Researcher: What surface does the binder cover on our target, the Bacteroides fragilis protein containing an RNA polymerase alpha subunit C-terminal domain? The binder is a 79-residue minibinder, and these are the starting sequences.

Target: MTLEQADEDIPWLTVKLLSLNLLTELNLETRIKNCLRTLGIITVEDLLRYIKRGGGMRCLSGSRNFGAKSCKTLILELEKIGVMDSDGDSQLFKYIE

Starting binder: QNFGVDLEELERMVDEEPVISSRIRRFFQRRIRKAKRLRRQIEQEKNPDERERLIEILRSMFSEVFEQFAEVVALLRAQ

A model of the two together, with the target as the first chain:
């Protein structure tokens, strides 16, 4: 029997990663940072919540000035800090409401 | 009795902090509830050596939670 791990305590490292400011911690072009600000996305948690509610990473590429190249750049930077894999998936999504 | 830590003030700080998300707030609230359970255990402990051991654990837990909370707030308030 497979059990959902709904009662697992959130690790401190996860809380810290979710709290990181994307605009200061990632090496992103000003254009990408401005798009994130316009969407109200400041932290890793904000971004993951936006993606989860939008049905996947591609929800970002529907925004003006945020195309597929920007998504690839964002995934690469998030992978560097341990937030995402190369496919844009994340173990952190289970902690996003 | 607070045994050298003010859990109620830390709880108020966490509850009222506007920059943290509901998820992060619950993480700290859960830790504070754990500390409050330990405080109740200390109040009931009759063995003075065990009581002092538990008080040291409570103080360590409080310091850890306070420092982690301060760190998260600093991260969220920074540019």
């Amino acid at each position: 029997m497979t059990l959902e791990q709904a009662d697992e305590d959130i690790p401190w490292l996860t809380v810290k990663l979710l709290s990181l400011n994307l605009l200061t911690e990632l090496n992103l072009e000003t254009r990408i940072k401005n798009c994130l600000r316009t969407l109200g996305i400041i932290t890793v948690e904000d971004l993951l919540r936006y993606i989860k509610r939008g049905g996947g990473m591609r929800c970002l590429s529907g925004s003006r000035n945020f195309g597929a190249k920007s998504c690839k750049t964002l995934i690469l930077e998030l992978e560097k800090i341990g937030v995402m894999d190369s496919d844009g998936d994340s173990q952190l999504f289970k902690y996003i409401e | 009795q607070n045994f050298g830590v003010d859990l109620e003030e830390l709880e108020r700080m966490v509850d009222e902090e506007p920059v943290i998300s509901s998820r992060i707030r619950r993480f700290f609230q859960r830790r504070i509830r754990k500390a409050k359970r330990l405080r109740r255990q200390i109040e009931q402990e009759k063995n003075p050596d065990e009581r002092e051991r538990l008080i040291e654990i409570l103080r360590s837990m409080f310091s850890e939670v306070f420092e982690q909370f301060a760190e998260v707030v600093a991260l969220l308030r920074a540019q």

Modeller: It covers a helix carrying the target's Trp12, Val15, Lys16 and Ser19, the loop before it with Asp9 and Ile10, and also Glu45, Tyr95 and the terminal Glu97. That makes a hydrophobic patch with a largely acidic border, which the binder meets mainly with its second and third helices. All the structures and binding outcomes here are computed predictions, and none is an experimental measurement.

Researcher: With the starting binder as the working design, what does R26E do in the second helix?

Modeller: Predicted binding is essentially unchanged. The binder's Arg26 forms a salt bridge with the target's Glu97, while glutamate makes no lasting target contact. Reversing the charge might be expected to hurt, so this salt bridge appears dispensable. The edit is not kept.

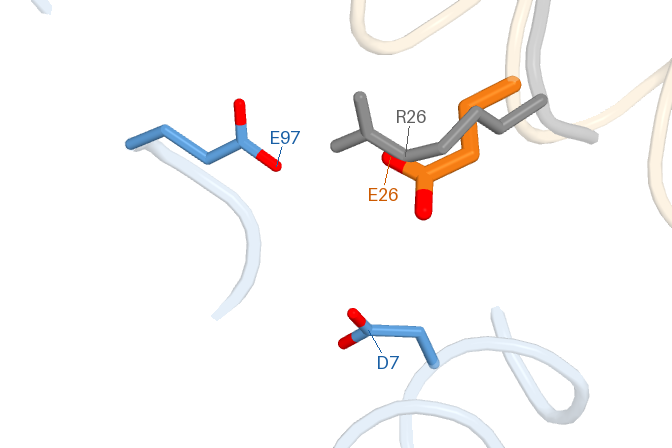
R26E near the target's Asp7 and Glu97, with the old side chain in gray, the new one in orange and target residues in blue. Each close-up shows one of several predicted models, with close polar atoms joined by dashes; the text goes by what most predictions agree on, which may be fewer bonds.

Researcher: What about L75W, in the third helix?

Modeller: That mutant is a poorer predicted binder. The binder's Leu75 only grazes the target's Lys16 and Ser19, and with tryptophan there the complex has no reliable arrangement. The large indole ring may be too bulky for this edge of the interface. Leucine stays.

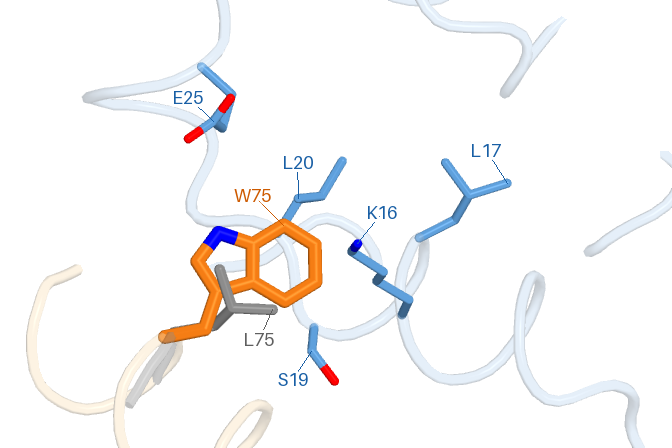
L75W, laid onto the earlier design's pose, with the target's Lys16, Leu17, Ser19, Leu20 and Glu25.

Researcher: And R77K, in the same helix?

Modeller: It comes out about level in the prediction. Neither arginine nor lysine holds a contact with the target here, and the positive charge is preserved, so there is probably little for the interface to respond to. The working design stays as it is.

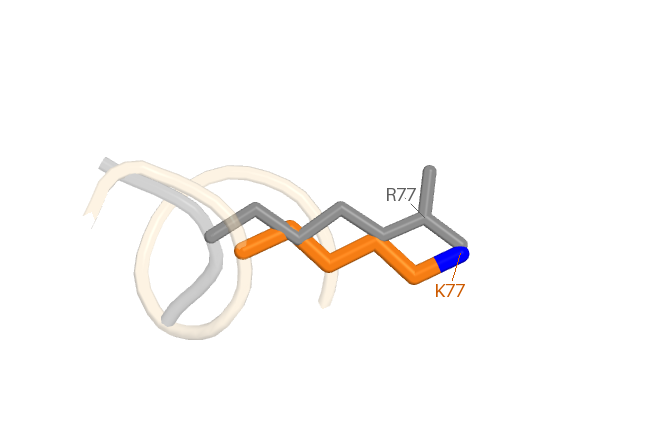
R77K, with no target residue close enough to be drawn.

Researcher: How does its neighbour respond to L76Y?

Modeller: Predicted affinity stays about the same. The binder's Leu76 rests against the target's Ser19. Tyrosine keeps that contact, reaches Thr43 and hydrogen-bonds to Glu45, while the binder's Leu75 gains packing against the target's Leu20. Added contacts need not help, perhaps because polar groups must give up water to form them. The edit is not carried forward.

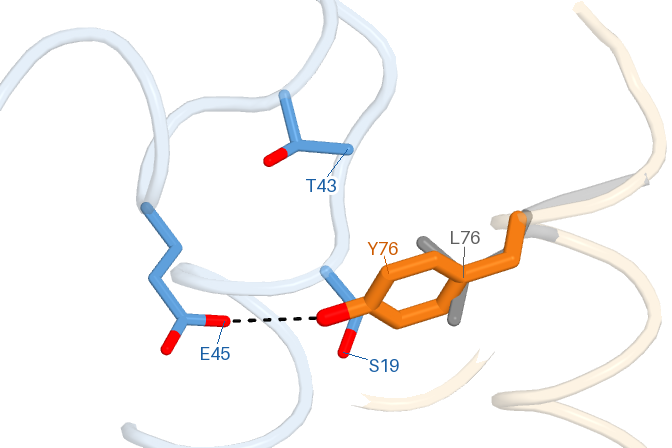
L76Y with the target's Ser19, Thr43 and Glu45.

Researcher: What happens with R23H, in the second helix?

Modeller: Predicted binding is reduced. The binder's Arg23 lies against the target's Tyr95 and Glu97, hydrogen-bonding to the backbone of the former and forming a salt bridge with the latter. With histidine, the binder's placement becomes uncertain. Its short, mostly neutral ring may reproduce those interactions poorly while offering nothing in their place. Arginine is retained.

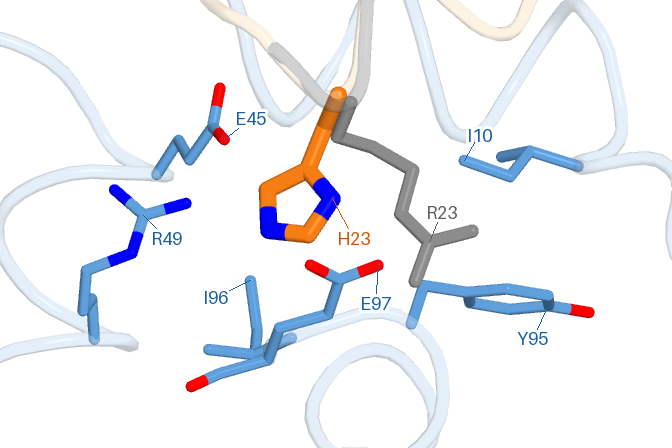
R23H with the target's Ile10, Glu45, Arg49, Tyr95, Ile96 and Glu97.

Researcher: How does Q68S fare, in the third helix?

Modeller: It comes out behind in the prediction. The binder's Gln68 packs against the target's Trp12, and the serine mutant has no dependable docked position. Serine is probably too short to cover the indole ring as glutamine does, so the edit is dropped.

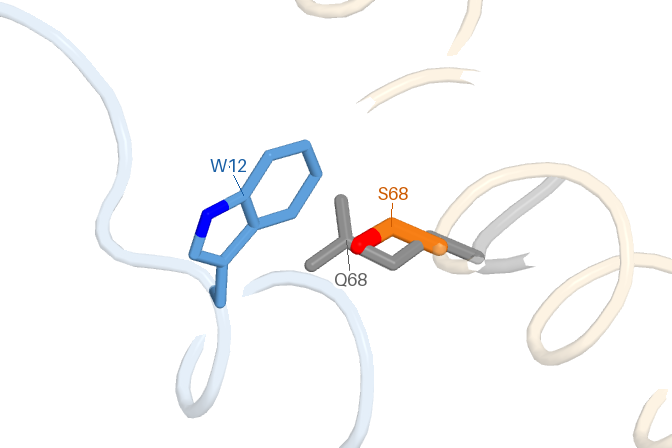
Q68S beside the target's Trp12.

Researcher: What does R26A do?

Modeller: Predicted affinity decreases. Alanine cannot make the salt bridge from the binder's Arg26 to the target's Glu97, and the modelled complex becomes uncertain. Yet glutamate also loses that bridge without a penalty, so the lost contact is not a sufficient explanation. A longer or more polar side chain may matter here, whatever its charge. Alanine is not adopted.

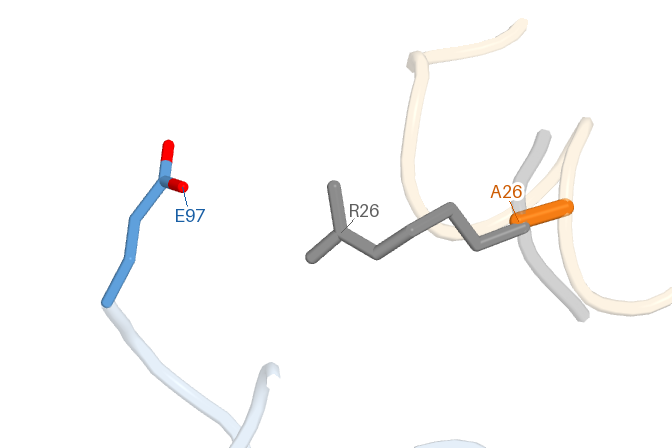
R26A beside the target's Glu97.

Researcher: What about Q68I?

Modeller: This mutant is a poorer predicted binder than the working design. The packing of the binder's Gln68 on the target's Trp12 gives way to an unresolved pose. Isoleucine is hydrophobic, but it branches close to the backbone and may be the wrong shape to lie along the ring. Glutamine stays.

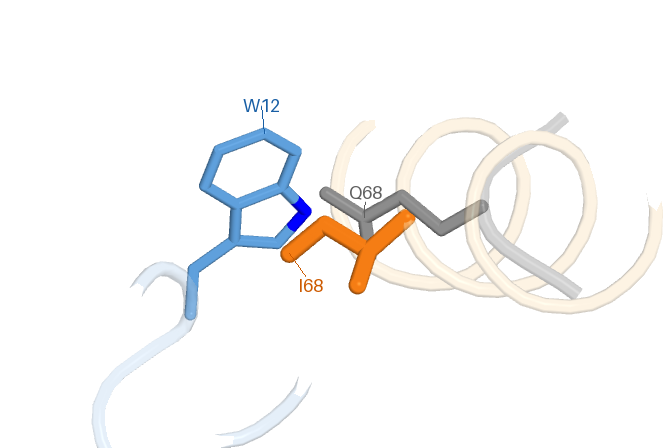
Q68I beside the target's Trp12.

Researcher: And Q68L?

Modeller: Predicted binding is reduced here too, and again no clear pose emerges. Leucine suits a helix and branches farther out, so branching near the backbone cannot be the whole story. With serine, isoleucine and leucine all behind, I infer that the target's Trp12 is best met by glutamine's combination of reach and a polar tip. We keep it.

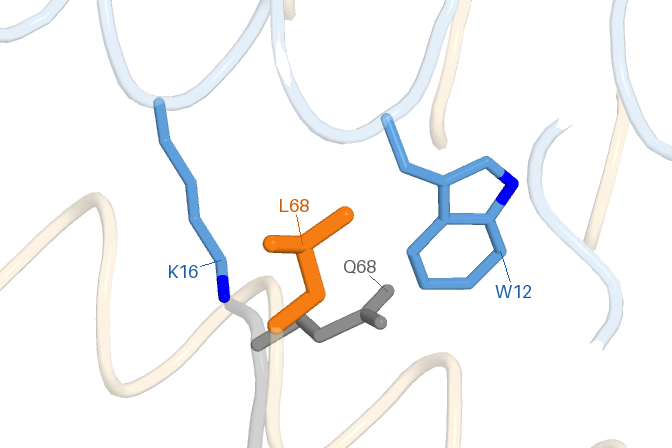
Q68L with the target's Trp12 and Lys16.

Researcher: What is the result for F28M, in the second helix?

Modeller: There is no real change in predicted binding. The binder's Phe28 only brushes the target's Trp12, whereas flexible methionine packs against it. Meanwhile the binder's Arg23 stops packing on the target's Glu97, so the gain and loss may offset each other. Phenylalanine remains.

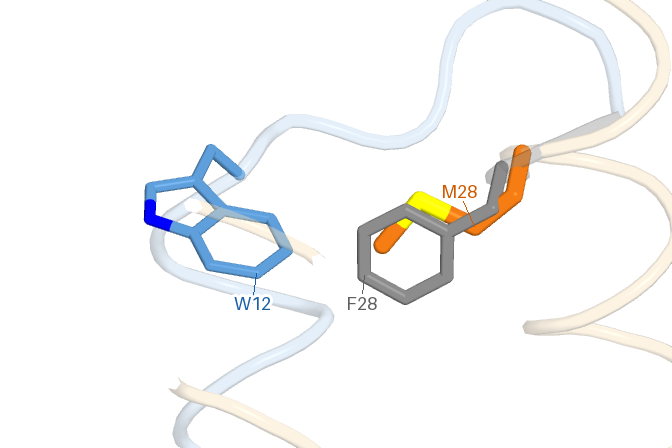
F28M beside the target's Trp12.

Researcher: What about P18G, in the loop before the second helix?

Modeller: Predicted binding is improved, and this mutant becomes the working design. Neither proline nor glycine has a sustained contact with the target, so direct contacts do not explain the gain. Proline restricts the backbone and glycine frees it, which might let the loop and the following helix settle differently.

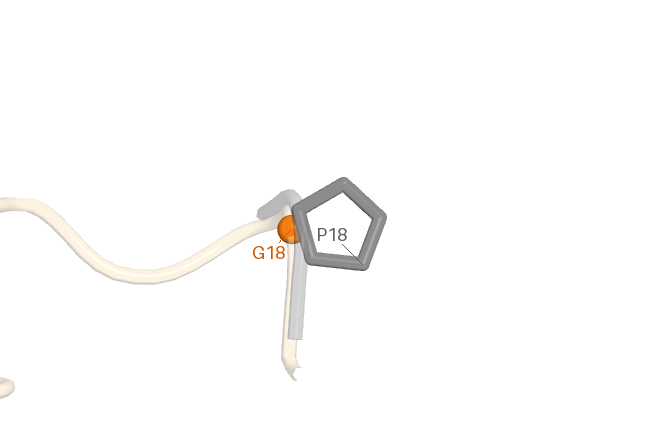
P18G, with no target residue near enough to be drawn.

Researcher: With Gly18 in the binder, what does F28M do?

Modeller: Now it comes out far behind in the prediction. The light touch of the binder's Phe28 on the target's Trp12 is replaced by a complex with no trustworthy pose. The same edit is neutral alongside Pro18, so its effect depends on the rest of the binder. Possibly the more flexible design relies more on phenylalanine for internal support. The edit is discarded.

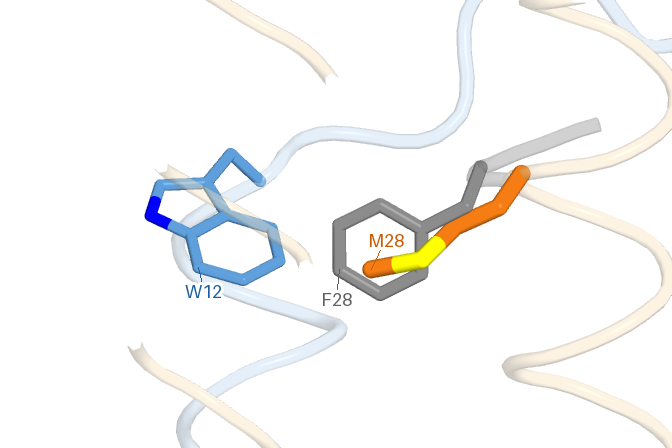
F28M in the Gly18 binder, beside the target's Trp12.

Researcher: And F28Y?

Modeller: Predicted affinity decreases sharply, and the binder has no well-defined placement. Tyrosine keeps the aromatic ring and adds only a hydroxyl, which may be awkward to accommodate in a hydrophobic setting. The marginal contact of the binder's Phe28 with the target's Trp12 does not account for so large an effect. Phenylalanine is kept.

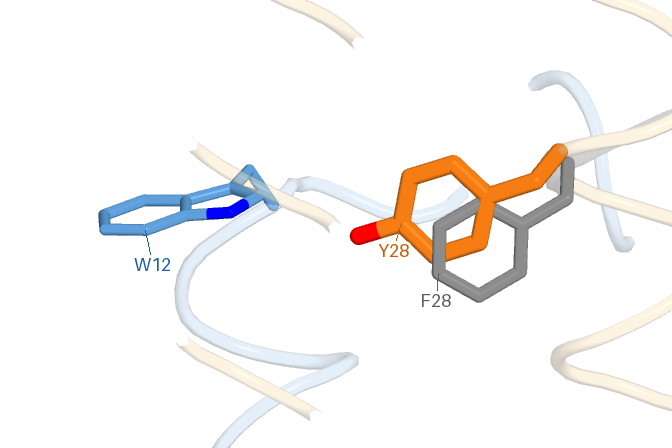
F28Y beside the target's Trp12.

Researcher: What happens with I24T and Q68V together?

Modeller: The mutant is a much poorer predicted binder. In the working design, Ile24 packs on the target's Val15 and Gln68 on its Trp12, while the mutant cannot be placed with confidence. Threonine puts a hydroxyl at a hydrophobic contact, and valine lacks glutamine's length and amide. Either could be responsible, and their effects cannot be separated. Neither is kept.

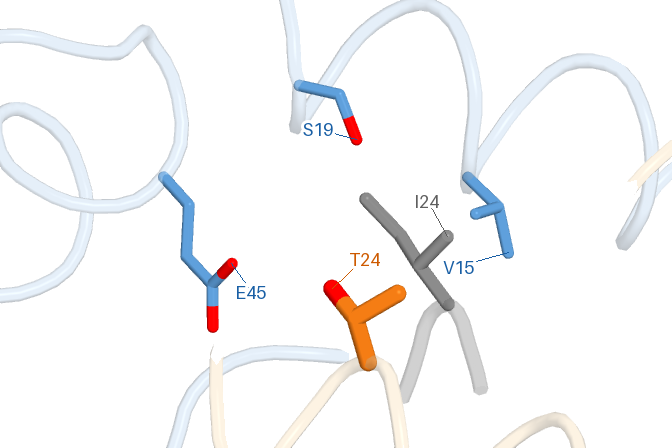
I24T, from the mutant also carrying Q68V, with the target's Val15, Ser19 and Glu45.

Researcher: How about S21A, in the loop leading into the second helix?

Modeller: Predicted binding is greatly reduced. The binder's Ser21 hydrogen-bonds to the target's Glu45. Alanine lacks the hydroxyl, and the pose becomes unreliable. That bond probably helps to locate the binder, although a serine just before a helix can also stabilize its first turn. Serine stays.

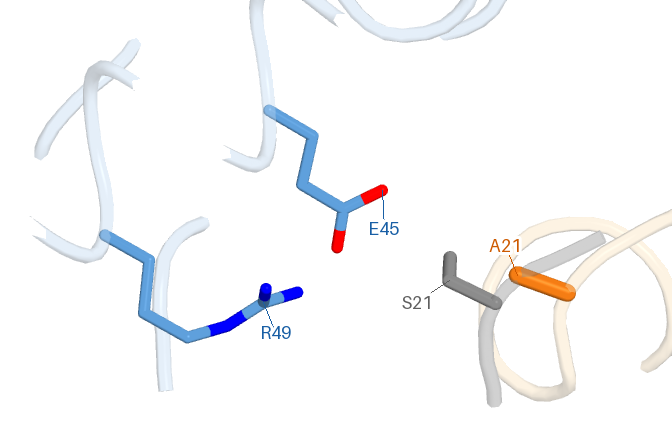
S21A with the target's Glu45 and Arg49.

Researcher: What do R23I and R26E do together?

Modeller: Predicted affinity increases greatly, and both edits enter the working design. In the Gly18 binder, Arg23 hydrogen-bonds to the backbone of the target's Ala6 and Glu8 and packs on Glu97. Isoleucine instead packs against the target's Ile96. The binder's Glu26 gives up arginine's salt bridge to Glu97 and has no persistent contact.

Hydrophobic packing may suit position 23 better than arginine's polar contacts or a histidine ring. However, R23I never appears alone, and R26E is neutral alone only in the starting binder, so the credit belongs to the pair.

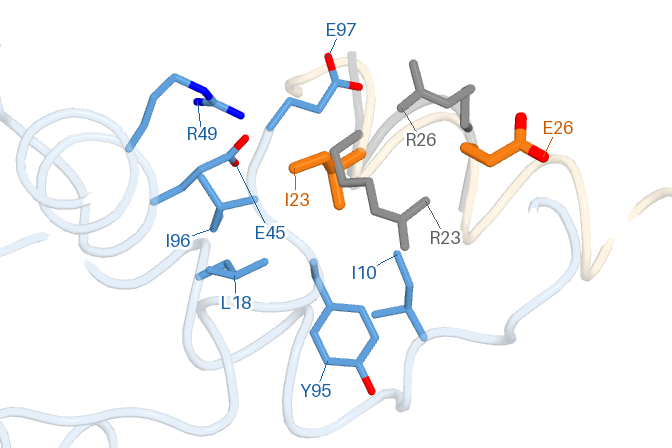
R23I and R26E with the target's Ile10, Leu18, Glu45, Arg49, Tyr95, Ile96 and Glu97.

Researcher: What does Q44E do, farther along the second helix?

Modeller: Predicted binding is much the same. Neither glutamine nor glutamate engages the target from this position, and the added negative charge is presumably too distant to matter. The edit is not taken up.

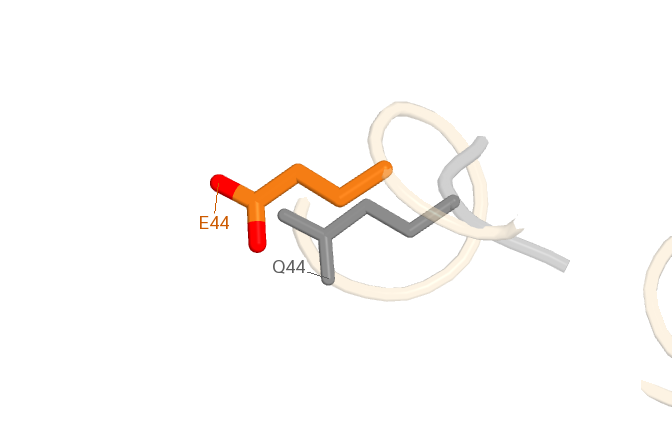
Q44E, with no target residue close enough to be drawn.

Researcher: And R30Q, in the same helix?

Modeller: It comes out ahead in the prediction and becomes the working design. The binder's Arg30 forms a salt bridge with the target's Asp9. Glutamine instead hydrogen-bonds to the backbone of Glu8 and Ile10 and packs against Asp9 and Ile10. An amide can both donate and accept hydrogen bonds, which probably suits this loop's exposed backbone.

Other contacts shift too. The binder's Ile23 moves from the target's Ile96 to Ile10 and Tyr95, its Glu26 gains packing on Ile10, and its Glu71 loses a salt bridge to the target's Lys16.

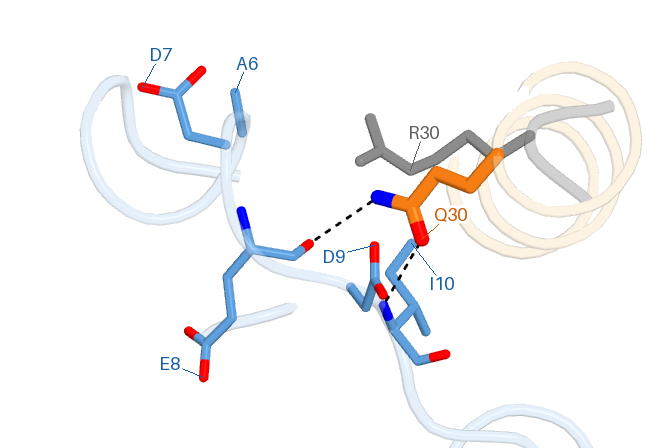
R30Q with the target's Ala6, Asp7, Glu8, Asp9 and Ile10.

Researcher: Which design is best overall?

Modeller: The one carrying P18G, R23I, R26E and R30Q. It is a far better predicted binder than the start, and its interface is modelled with confidence.

Final binder: QNFGVDLEELERMVDEEGVISSIIREFFQQRIRKAKRLRRQIEQEKNPDERERLIEILRSMFSEVFEQFAEVVALLRAQ

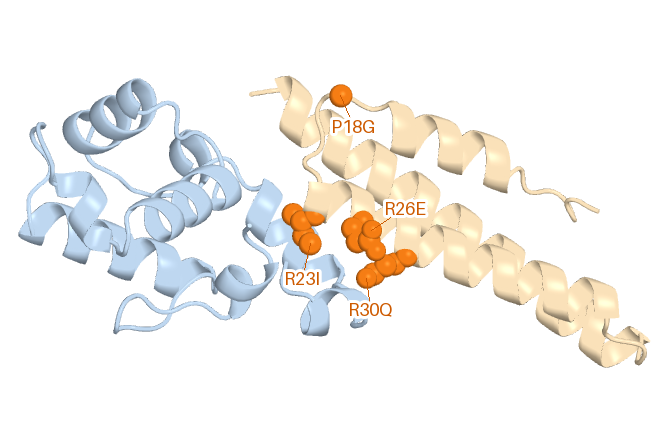
The whole final complex, with the target in pale blue, the binder in pale orange and side chains that differ from the start as orange spheres.

Researcher: So what does this target want from a binder?

Modeller: The predictions favor hydrophobic cover for the target's Ile10, Trp12 and Val15. The binder's Phe27 spans them, Ile23 meets Ile10 and Tyr95, Ile24 meets Val15, and Gln68, Glu71 and Val72 gather around Trp12. Phe27 and Val72 are never varied, so their importance is inferred from the structure.

Around that patch, the predictions favor well-placed polar groups on the binder: a hydroxyl at 21 for the target's Glu45, and glutamine at 30 for the backbone of Glu8 and Ile10. In the final model, the binder's Arg31 also bonds to the target's Ile10 backbone, and its Lys34 pairs with Asp9. At the other edge, its Leu76 rests on the target's Ser19 and its Gln79 reaches Asn21 and Ile42. Glycine is preferred to proline at binder position 18, with phenylalanine retained at 28.

The predictions argue against replacing the binder's Gln68 with serine or a branched hydrophobic residue, against tryptophan at 75, and against alanine at 21 or 26 or histidine at 23. Nor should the acidic border be taken as a call for arginine everywhere, since the best predicted binder gives it up at 23, 26 and 30 and instead fits closely around the target's Ile10.